Mutations in a nanobody directed at a YkyA family protein

The site on this YkyA family protein from Paenibacillus larvae is largely helical and mixes aromatic and aliphatic side chains with charged and polar ones. A binder must cover the nonpolar surface without burying polar groups that then lack a partner.

Target sequence: MEKWKGNIEQRKQLLDQKKTGITQAEERLKGIDSEIGKIKSGELKEKAVKMNQAYQDRIKTFGDLYGAYEKAFEQEEELVKSFEKVPTDLNEIKTKVTSYNDSYQKVNELKNKLNKETDQFNQAKDSLYQSAVKKG

Starting nanobody (VHH): EVQLVESGGGLVQAGGSLRLSCVASGITIGNDLNAWYRQPPGNERDWVATILSFIIKEADSVKGRFTVSRDNAKNTLYLQMNSLEPEDTATYYCWDLTYPIWGQGTLVTVSS

A model of the two together, with the target as the first chain:
């Protein structure tokens, strides 16, 4: 449960690195349908399709997570600015705290979704590997 | 009764250190927004530092010298003040958004 305290810039840099990885992954996907089409075994082809769909689901979820982090960082910056002076509008601050917390909840939901999709990808990959070894 | 009680203030020479504590009772300060403010003699209350969940932010004038932290098990907010300067002389107040509520303050005097 390690925390990045007071370091929005470092978290933004890590997020930008993940965005670059998403772009590279999307480029690699452009040819994979063609490679799957070359598989002659119906069983292996079906499992390769399933693995590729799980991979594409993960890429989409990475993109959604990137957007959720960007929103959370914006909410964090707005909230911190409200304390540069003694607060005079407490309802405004409470609204900003709620927006910040909602943004973090969305980030956590997408992290959980990504973990599930990673499990699905690993299962599909293992299933394909087992079938390929058996046919060898 | 809902209270925030600051302690740890006192007289210290420039370059010294102090650790302020703010003990909450009647409320839980856990993952809520907490802050330290200070009021120099004859001046308005200025923001010092804020903690919310995983976020810590300090005012530029104290960045690198002051650290805010929270011990949820003790329901206590802390301010570690290092490399103190005469300009840090002020009454220090802790603050919690929930009600909101202020503490009564603890005086810090930094001599040259």
């Amino acid at each position: 449960m390690e925390k990045w305290k007071g370091n929005i810039e470092q978290r933004k840099q890590l997020l930008d690195q993940k965005k670059t990885g998403i772009t590279q992954a999307e480029e690699r996907l452009k040819g994979i349908d063609s490679e799957i089409g070359k598989i002659k075994s119906g069983e292996l082809k079906e499992k390769a399709v399933k693995m590729n769909q799980a991979y594409q689901d993960r890429i989409k979820t990475f993109g959604d997570l990137y957007g959720a982090y960007e929103k959370a960082f914006e909410q964090e910056e707005e909230l911190v600015k409200s304390f540069e002076k003694v607060p005079t509008d407490l309802n405004e601050i409470k609204t900003k705290v709620t927006s910040y917390n909602d943004s973090y909840q969305k980030v956590n939901e997408l992290k959980n979704k990504l973990n599930k999709e990673t499990d699905q990808f690993n299962q599909a990959k293992d299933s394909l590997y087992q079938s390929a070894v058996k046919k060898g | 009764e809902v209270q925030l009680v600051e302690s740890g203030g006192g007289l210290v020479q420039a370059g010294g250190s102090l650790r302020l504590s703010c003990v909450a009772s009647g409320i839980t300060i856990g993952n809520d927004l907490n802050a330290w403010y200070r009021q120099p003699p004859g001046n308005e209350r200025d923001w010092v530092a804020t903690i919310l969940s995983f976020i810590i932010k300090e005012a530029d004038s104290v960045k690198g010298r002051f650290t805010v932290s929270r011990d949820n098990a003790k329901n206590t907010l802390y301010l570690q003040m290092n490399s103190l300067e005469p300009e840090d002389t002020a009454t220090y107040y802790c603050w919690d958004l929930t009600y909101p509520i202020w503490g009564q303050g603890t005086l810090v005097t930094v001599s040259s």

All structures and binding outcomes here come from calculation, not measurement. Residues are numbered sequentially along each chain, not by an antibody scheme. Mutations are always in the binder, and each variant is compared with its parent, the best design so far.

Variant 1. I56Q+L97N puts amides in place of aliphatic residues in CDR2 and CDR3, whose contacts are unknown because the starting design has no reliable placement. Predicted affinity falls. The variant also lacks a dependable pose, so no contact explains the result.

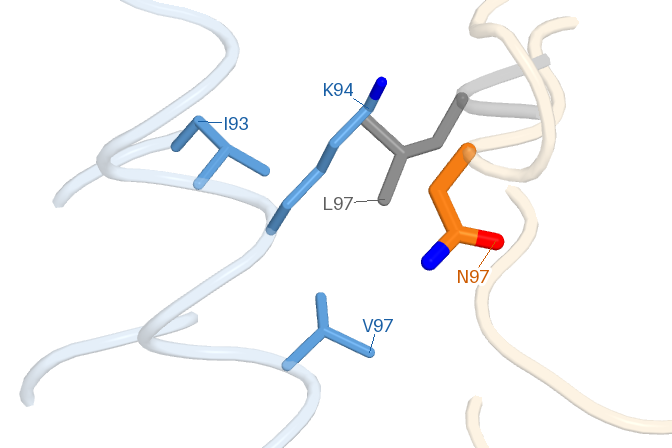
L97N is shown with target Ile93, Lys94 and Val97, the old side chain in gray, the new in orange and the target residues in blue. Throughout, dashed lines are the polar contacts of just the one model drawn; the description keeps to bonds found in a majority of the models.

Variant 2. L97A+T98D shortens one CDR3 side chain and makes its neighbor acidic, again with no known contacts beforehand. The calculation disfavors the pair. The placement remains uncertain, and the starting design stays the parent.

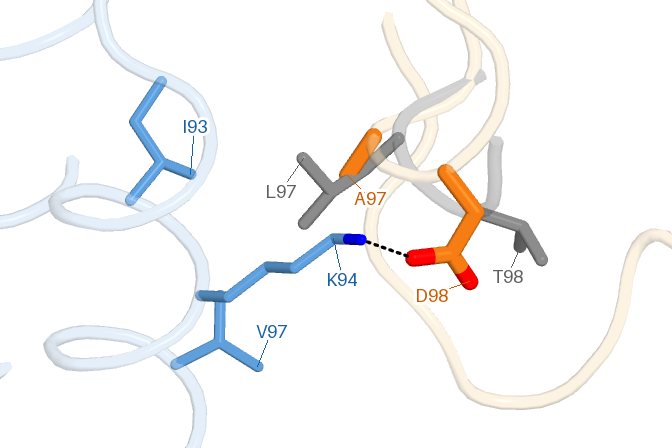
L97A+T98D is shown with target Ile93, Lys94 and Val97.

Variant 3. S53R+K57I changes CDR2 residues whose partners are likewise undefined. Predicted affinity rises, and this becomes the parent. A defined pose emerges: Arg53 lies against target Tyr100, Asn101 and Tyr104 and hydrogen-bonds to Asn101, while Ile57 meets target Met1, Trp4 and Phe83. Isoleucine plausibly suits that nonpolar patch better than lysine, although either mutation could be responsible.

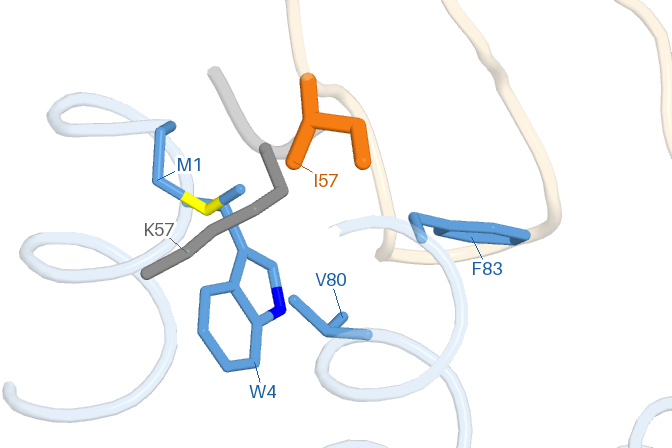
K57I is shown with target Met1, Trp4, Val80 and Phe83.

Variant 4. T50V+L52K alters CDR2 at Thr50, which touches target Phe83, and Leu52, which contacts target Val97 and Tyr100 and makes a backbone hydrogen bond to the latter. Predicted affinity falls sharply. No reliable pose remains; a charge beside nonpolar residues or loss of the threonine hydroxyl may be the cause.

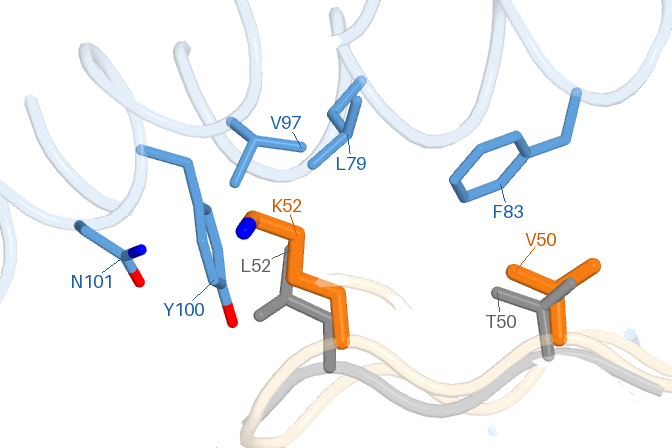
T50V+L52K is overlaid on the parent's pose, with target Leu79, Phe83, Val97 and Tyr100.

Variant 5. R53D+I55L reverses the charge beside target Tyr100, Asn101 and Tyr104 and reshapes CDR2 Ile55, which touches target Glu76, Leu79, Val80 and Tyr100. Predicted affinity is essentially unchanged, and the parent is kept. Asp53 only grazes target Asn101, Leu55 trades target Leu79 for Phe83, and binder Phe54 leaves target Tyr104. New hydrogen bonds from binder Asp60 to the backbone of target Met1 and Glu2 may compensate.

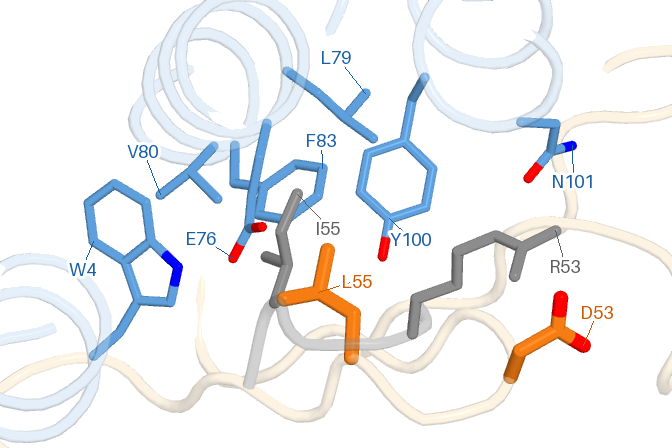
R53D+I55L is shown with target Glu76, Val80, Phe83, Tyr100 and Asn101.

Variant 6. L33V+L97A+T98A trims CDR1 Leu33, which rests on target Phe83 and Val97, CDR3 Leu97, on target Ile93 and Lys94, and Thr98, which brushes that lysine. The calculation strongly favors the variant, and all three mutations are carried forward. The pose shifts: Val33 adds target Tyr100, Ala97 meets target Val97, and Ala98 has no steady partner. Framework Tyr37 and Trp47 reach target Thr88 and Glu84, respectively, while some CDR2 contacts lapse. Smaller side chains may together let the framework approach the helices.

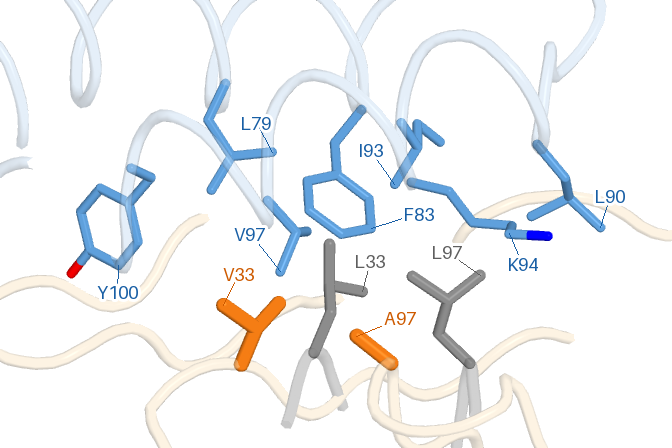
L33V+L97A is shown with target Phe83, Ile93, Lys94, Val97 and Tyr100.

Variant 7. I55Q+P100D replaces Ile55, now against target Trp4 and Glu76, and CDR3 Pro100, against target Lys94. Predicted affinity rises, giving a new parent. Gln55 hydrogen-bonds to target Asn7, Glu76 and the Trp4 backbone, and Asp100 forms a salt bridge with target Lys94. Binder Ala35 and Tyr37 also gain target Phe83. Both new side chains appear to complement polar neighbors, but their contributions cannot be separated.

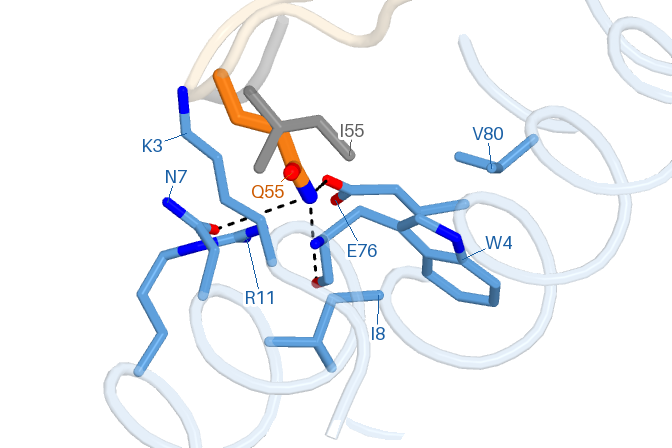
I55Q is shown with target Trp4, Asn7 and Glu76.

Variant 8. R53P+Q55G+D100F removes the arginine bonded to target Asn101, the glutamine bonded to target Asn7 and Glu76, and the aspartate paired with target Lys94. Predicted affinity falls steeply. The binder cannot be placed with confidence, perhaps because these interactions vanish while proline and glycine alter the CDR2 backbone.

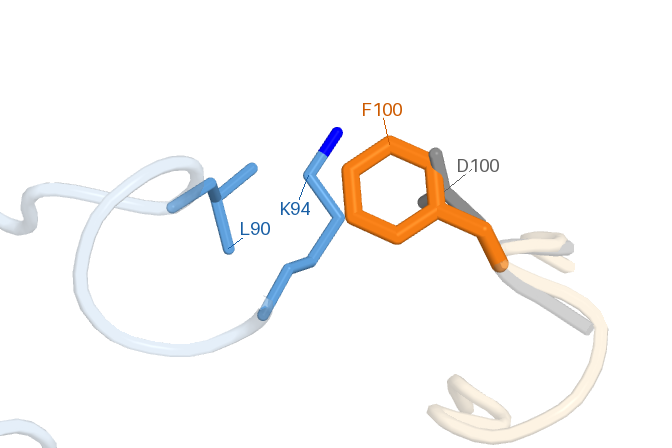
D100F is overlaid on the parent's pose, with target Leu90 and Lys94.

Variant 9. T50D+A97P changes residues lying against target Phe83 and Val97, respectively. The pair is disfavored by the calculation. Both contacts persist and Pro97 adds target Ile93, but hydrogen bonds from Arg53 to target Asn101 and from Gln55 to target Asn7 disappear. A carboxylate against an aromatic ring is probably costly, and proline may also constrain CDR3.

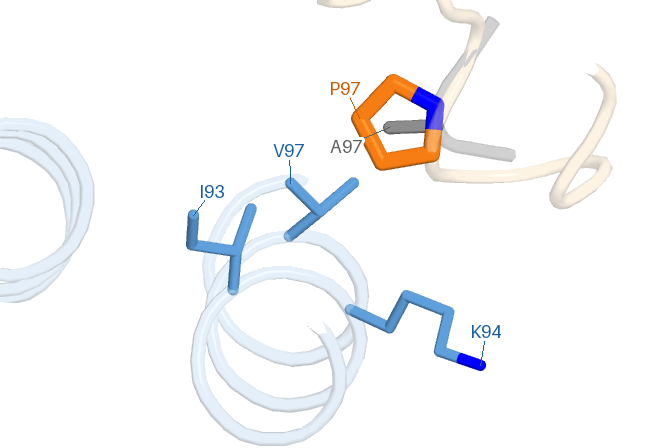
A97P is shown with target Ile93, Lys94 and Val97.

Variant 10. L52S+R53W+Q55I alters Leu52, now only skimming target Glu76, Leu79, Val80 and Tyr100, along with the hydrogen-bonding Arg53 and Gln55. A large fall in predicted affinity follows. Ser52 hydrogen-bonds to target Tyr100, but Trp53 hardly reaches that ring and Ile55 offers only packing. Binder Ala35 and Tyr37 lose target Phe83, suggesting a disturbance that spreads beyond CDR2.

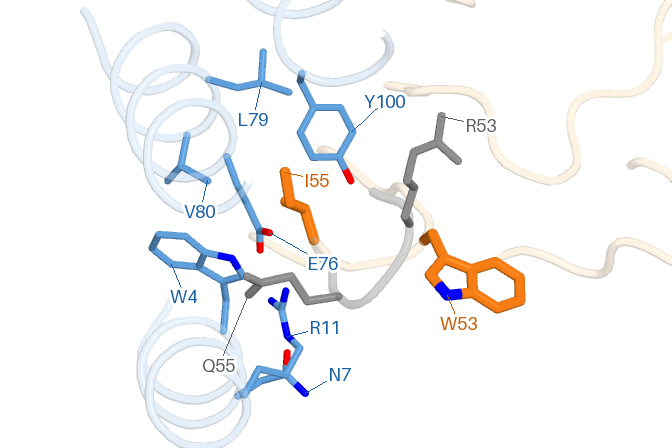
R53W+Q55I is shown with target Trp4, Glu76, Leu79, Val80 and Tyr100.

Variant 11. T50F+F54Y enlarges Thr50, on target Phe83, and adds a hydroxyl to CDR2 Phe54, on target Arg11 and Tyr104. The calculation strongly disfavors it. Tyr54 keeps the old contacts, whereas Phe50 extends to target Ile93, and binder Val33, Ala35 and Tyr37 all lose target Phe83. Crowding by the ring at position 50 is a plausible but unproven cause.

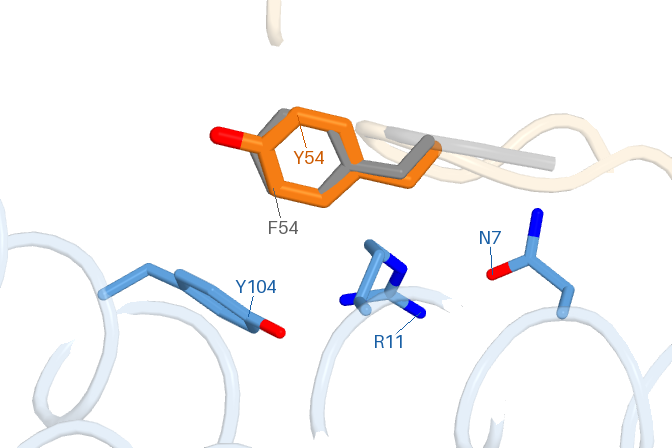
F54Y is shown with target Asn7, Arg11 and Tyr104.

Variant 12. V33K+F54T replaces the valine among target Phe83, Val97 and Tyr100 and the ring against target Arg11 and Tyr104. Predicted affinity falls far below the parent's. With no trustworthy pose, a buried charge and lost aromatic packing are only possible explanations.

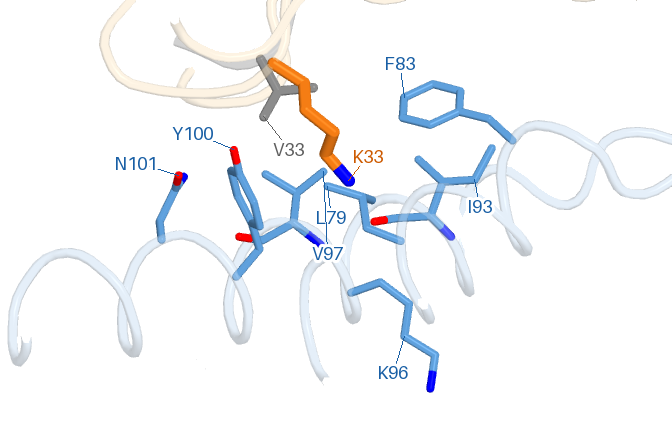
V33K is overlaid on the parent's pose, with target Phe83, Val97 and Tyr100.

Variant 13. L52N+R53I+Q55T makes the lightly engaged Leu52 polar and shortens the residues bonded to target Asn101, Asn7 and Glu76. It is heavily disfavored by the calculation. No pose is well defined; the short, branched side chains at 53 and 55 may fail to reach the former partners.

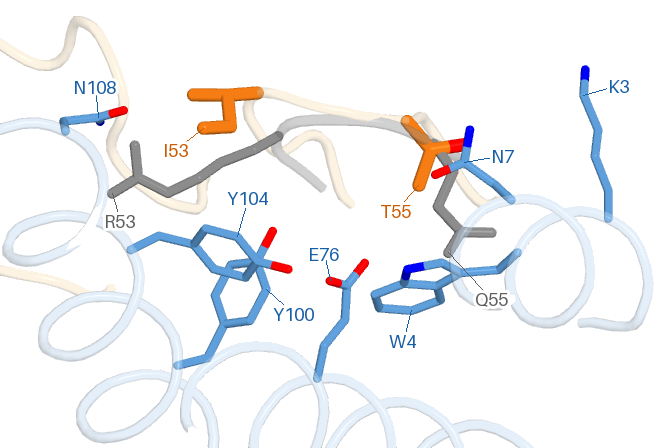
R53I+Q55T is shown with target Trp4, Asn7, Glu76, Tyr100 and Tyr104.

Variant 14. T50P+R53Q changes the threonine on target Phe83 and the arginine at target Tyr100, Asn101 and Tyr104. Predicted affinity falls by a wide margin. Gln53 retains only target Tyr100, and although Pro50 still touches target Phe83, binder Ala35 and Tyr37 no longer do. Proline may distort its strand, and glutamine has less reach than arginine.

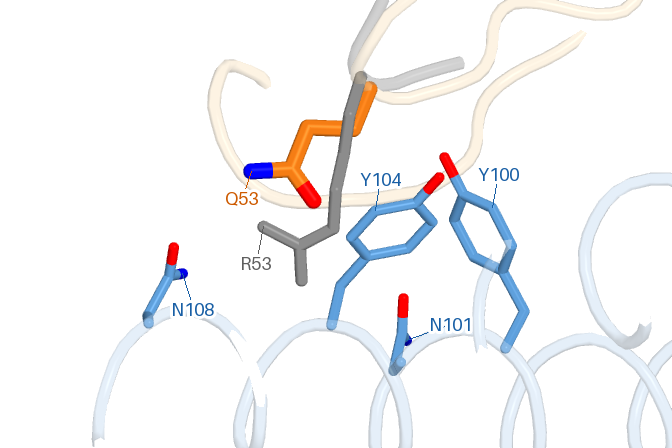
R53Q is shown with target Tyr100, Asn101, Tyr104 and Asn108.

Variant 15. N34L+Q55I+E58Y changes CDR1 Asn34, which has no steady partner, Gln55, bonded to target Trp4, Asn7 and Glu76, and CDR2 Glu58, which grazes target Lys3. Predicted affinity holds about level, and the parent stays. Ile55 touches the same residues without hydrogen bonds, while Leu34 and Tyr58 make no lasting contact. Added packing of binder Val33 and Leu52 against target Leu79 may compensate, so the glutamine's bonds appear replaceable.

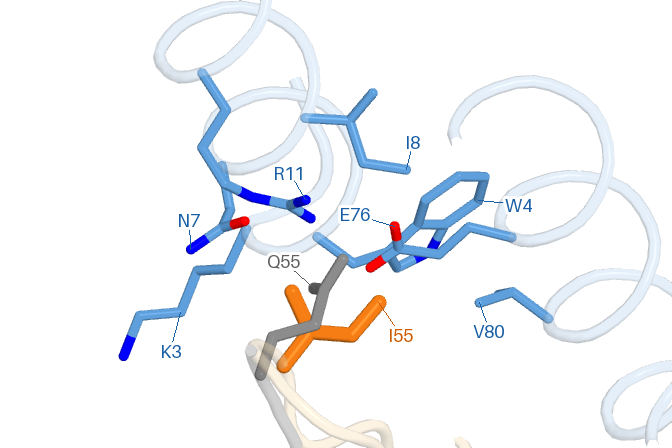
Q55I is shown with target Lys3, Trp4, Asn7 and Glu76.

Variant 16. R53Y+Q55W puts aromatic rings where arginine meets target Tyr100, Asn101 and Tyr104 and glutamine meets target Trp4, Asn7 and Glu76. The calculation disfavors this strongly. Tyr53 reproduces the arginine's contacts, but Trp55 makes no hydrogen bonds to the target, and binder Phe54 loses its backbone bond to target Asn7. Since isoleucine can be tolerated at 55, bulk is a likelier problem than lost polarity, though Tyr53 may contribute.

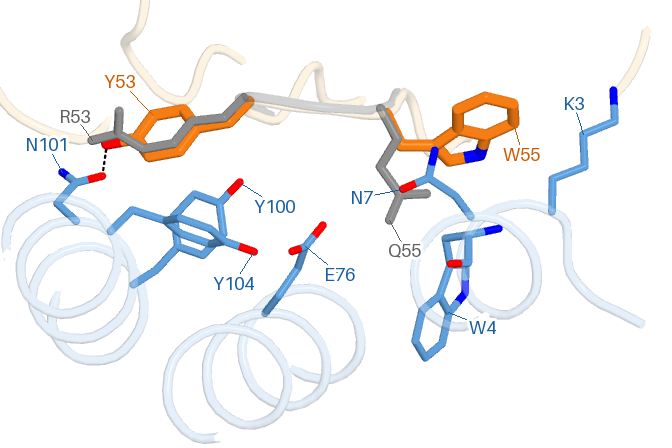
R53Y+Q55W is shown with target Trp4, Asn7, Tyr100, Asn101 and Tyr104.

Variant 17. V33I+L52I+D100G enlarges the valine among target Phe83, Val97 and Tyr100, moves the branch of the loosely contacting Leu52, and removes the salt bridge to target Lys94. Predicted affinity falls greatly. The placement becomes uncertain, possibly through crowding at 33, altered CDR2 shape or loss of the charge pair.

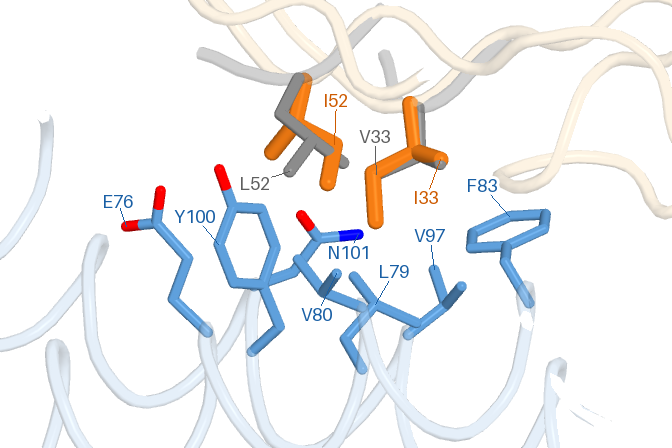
V33I+L52I is overlaid on the parent's pose, with target Leu79, Phe83, Val97 and Tyr100.

The best design overall is variant 7, with predicted affinity far above the start and a confidently modelled interface. It carries L33V+S53R+I55Q+K57I+L97A+T98A+P100D.

Final sequence: EVQLVESGGGLVQAGGSLRLSCVASGITIGNDVNAWYRQPPGNERDWVATILRFQIIEADSVKGRFTVSRDNAKNTLYLQMNSLEPEDTATYYCWDAAYDIWGQGTLVTVSS

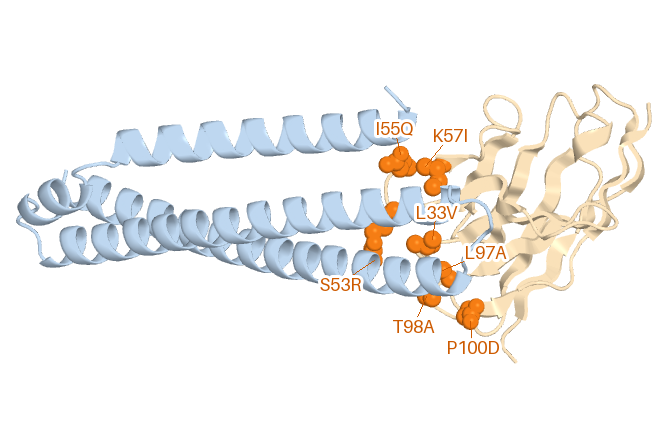
The final complex is shown with the target in pale blue, the binder in pale orange and side chains that differ from the start as orange spheres.

The predictions favor a binder that surrounds target Phe83 with compact side chains at Val33, Ala35 and Thr50, supported by nonpolar Ile57 and aromatic Tyr37, Trp47 and Trp95. Small residues at binder 97 and 98 are favored together with Val33. Around this core, the preferred design sets Arg53 against target Tyr100, Asn101 and Tyr104, aromatic Phe54 against target Arg11 and Tyr104, and acidic Asp100 opposite target Lys94. Binder position 55 appears to suit a medium-sized residue, either glutamine or, in some settings, an aliphatic one.

The calculations disfavor variants with lysine at binder 33 or 52, charge or bulk at 50, proline at 50 or 53, large rings at 53 and 55, or no acid at 100. Even the modest valine at 50 and isoleucine at 33 occur in strongly disfavored variants. Because every variant combines mutations, these predicted preferences apply most safely to the combinations tested.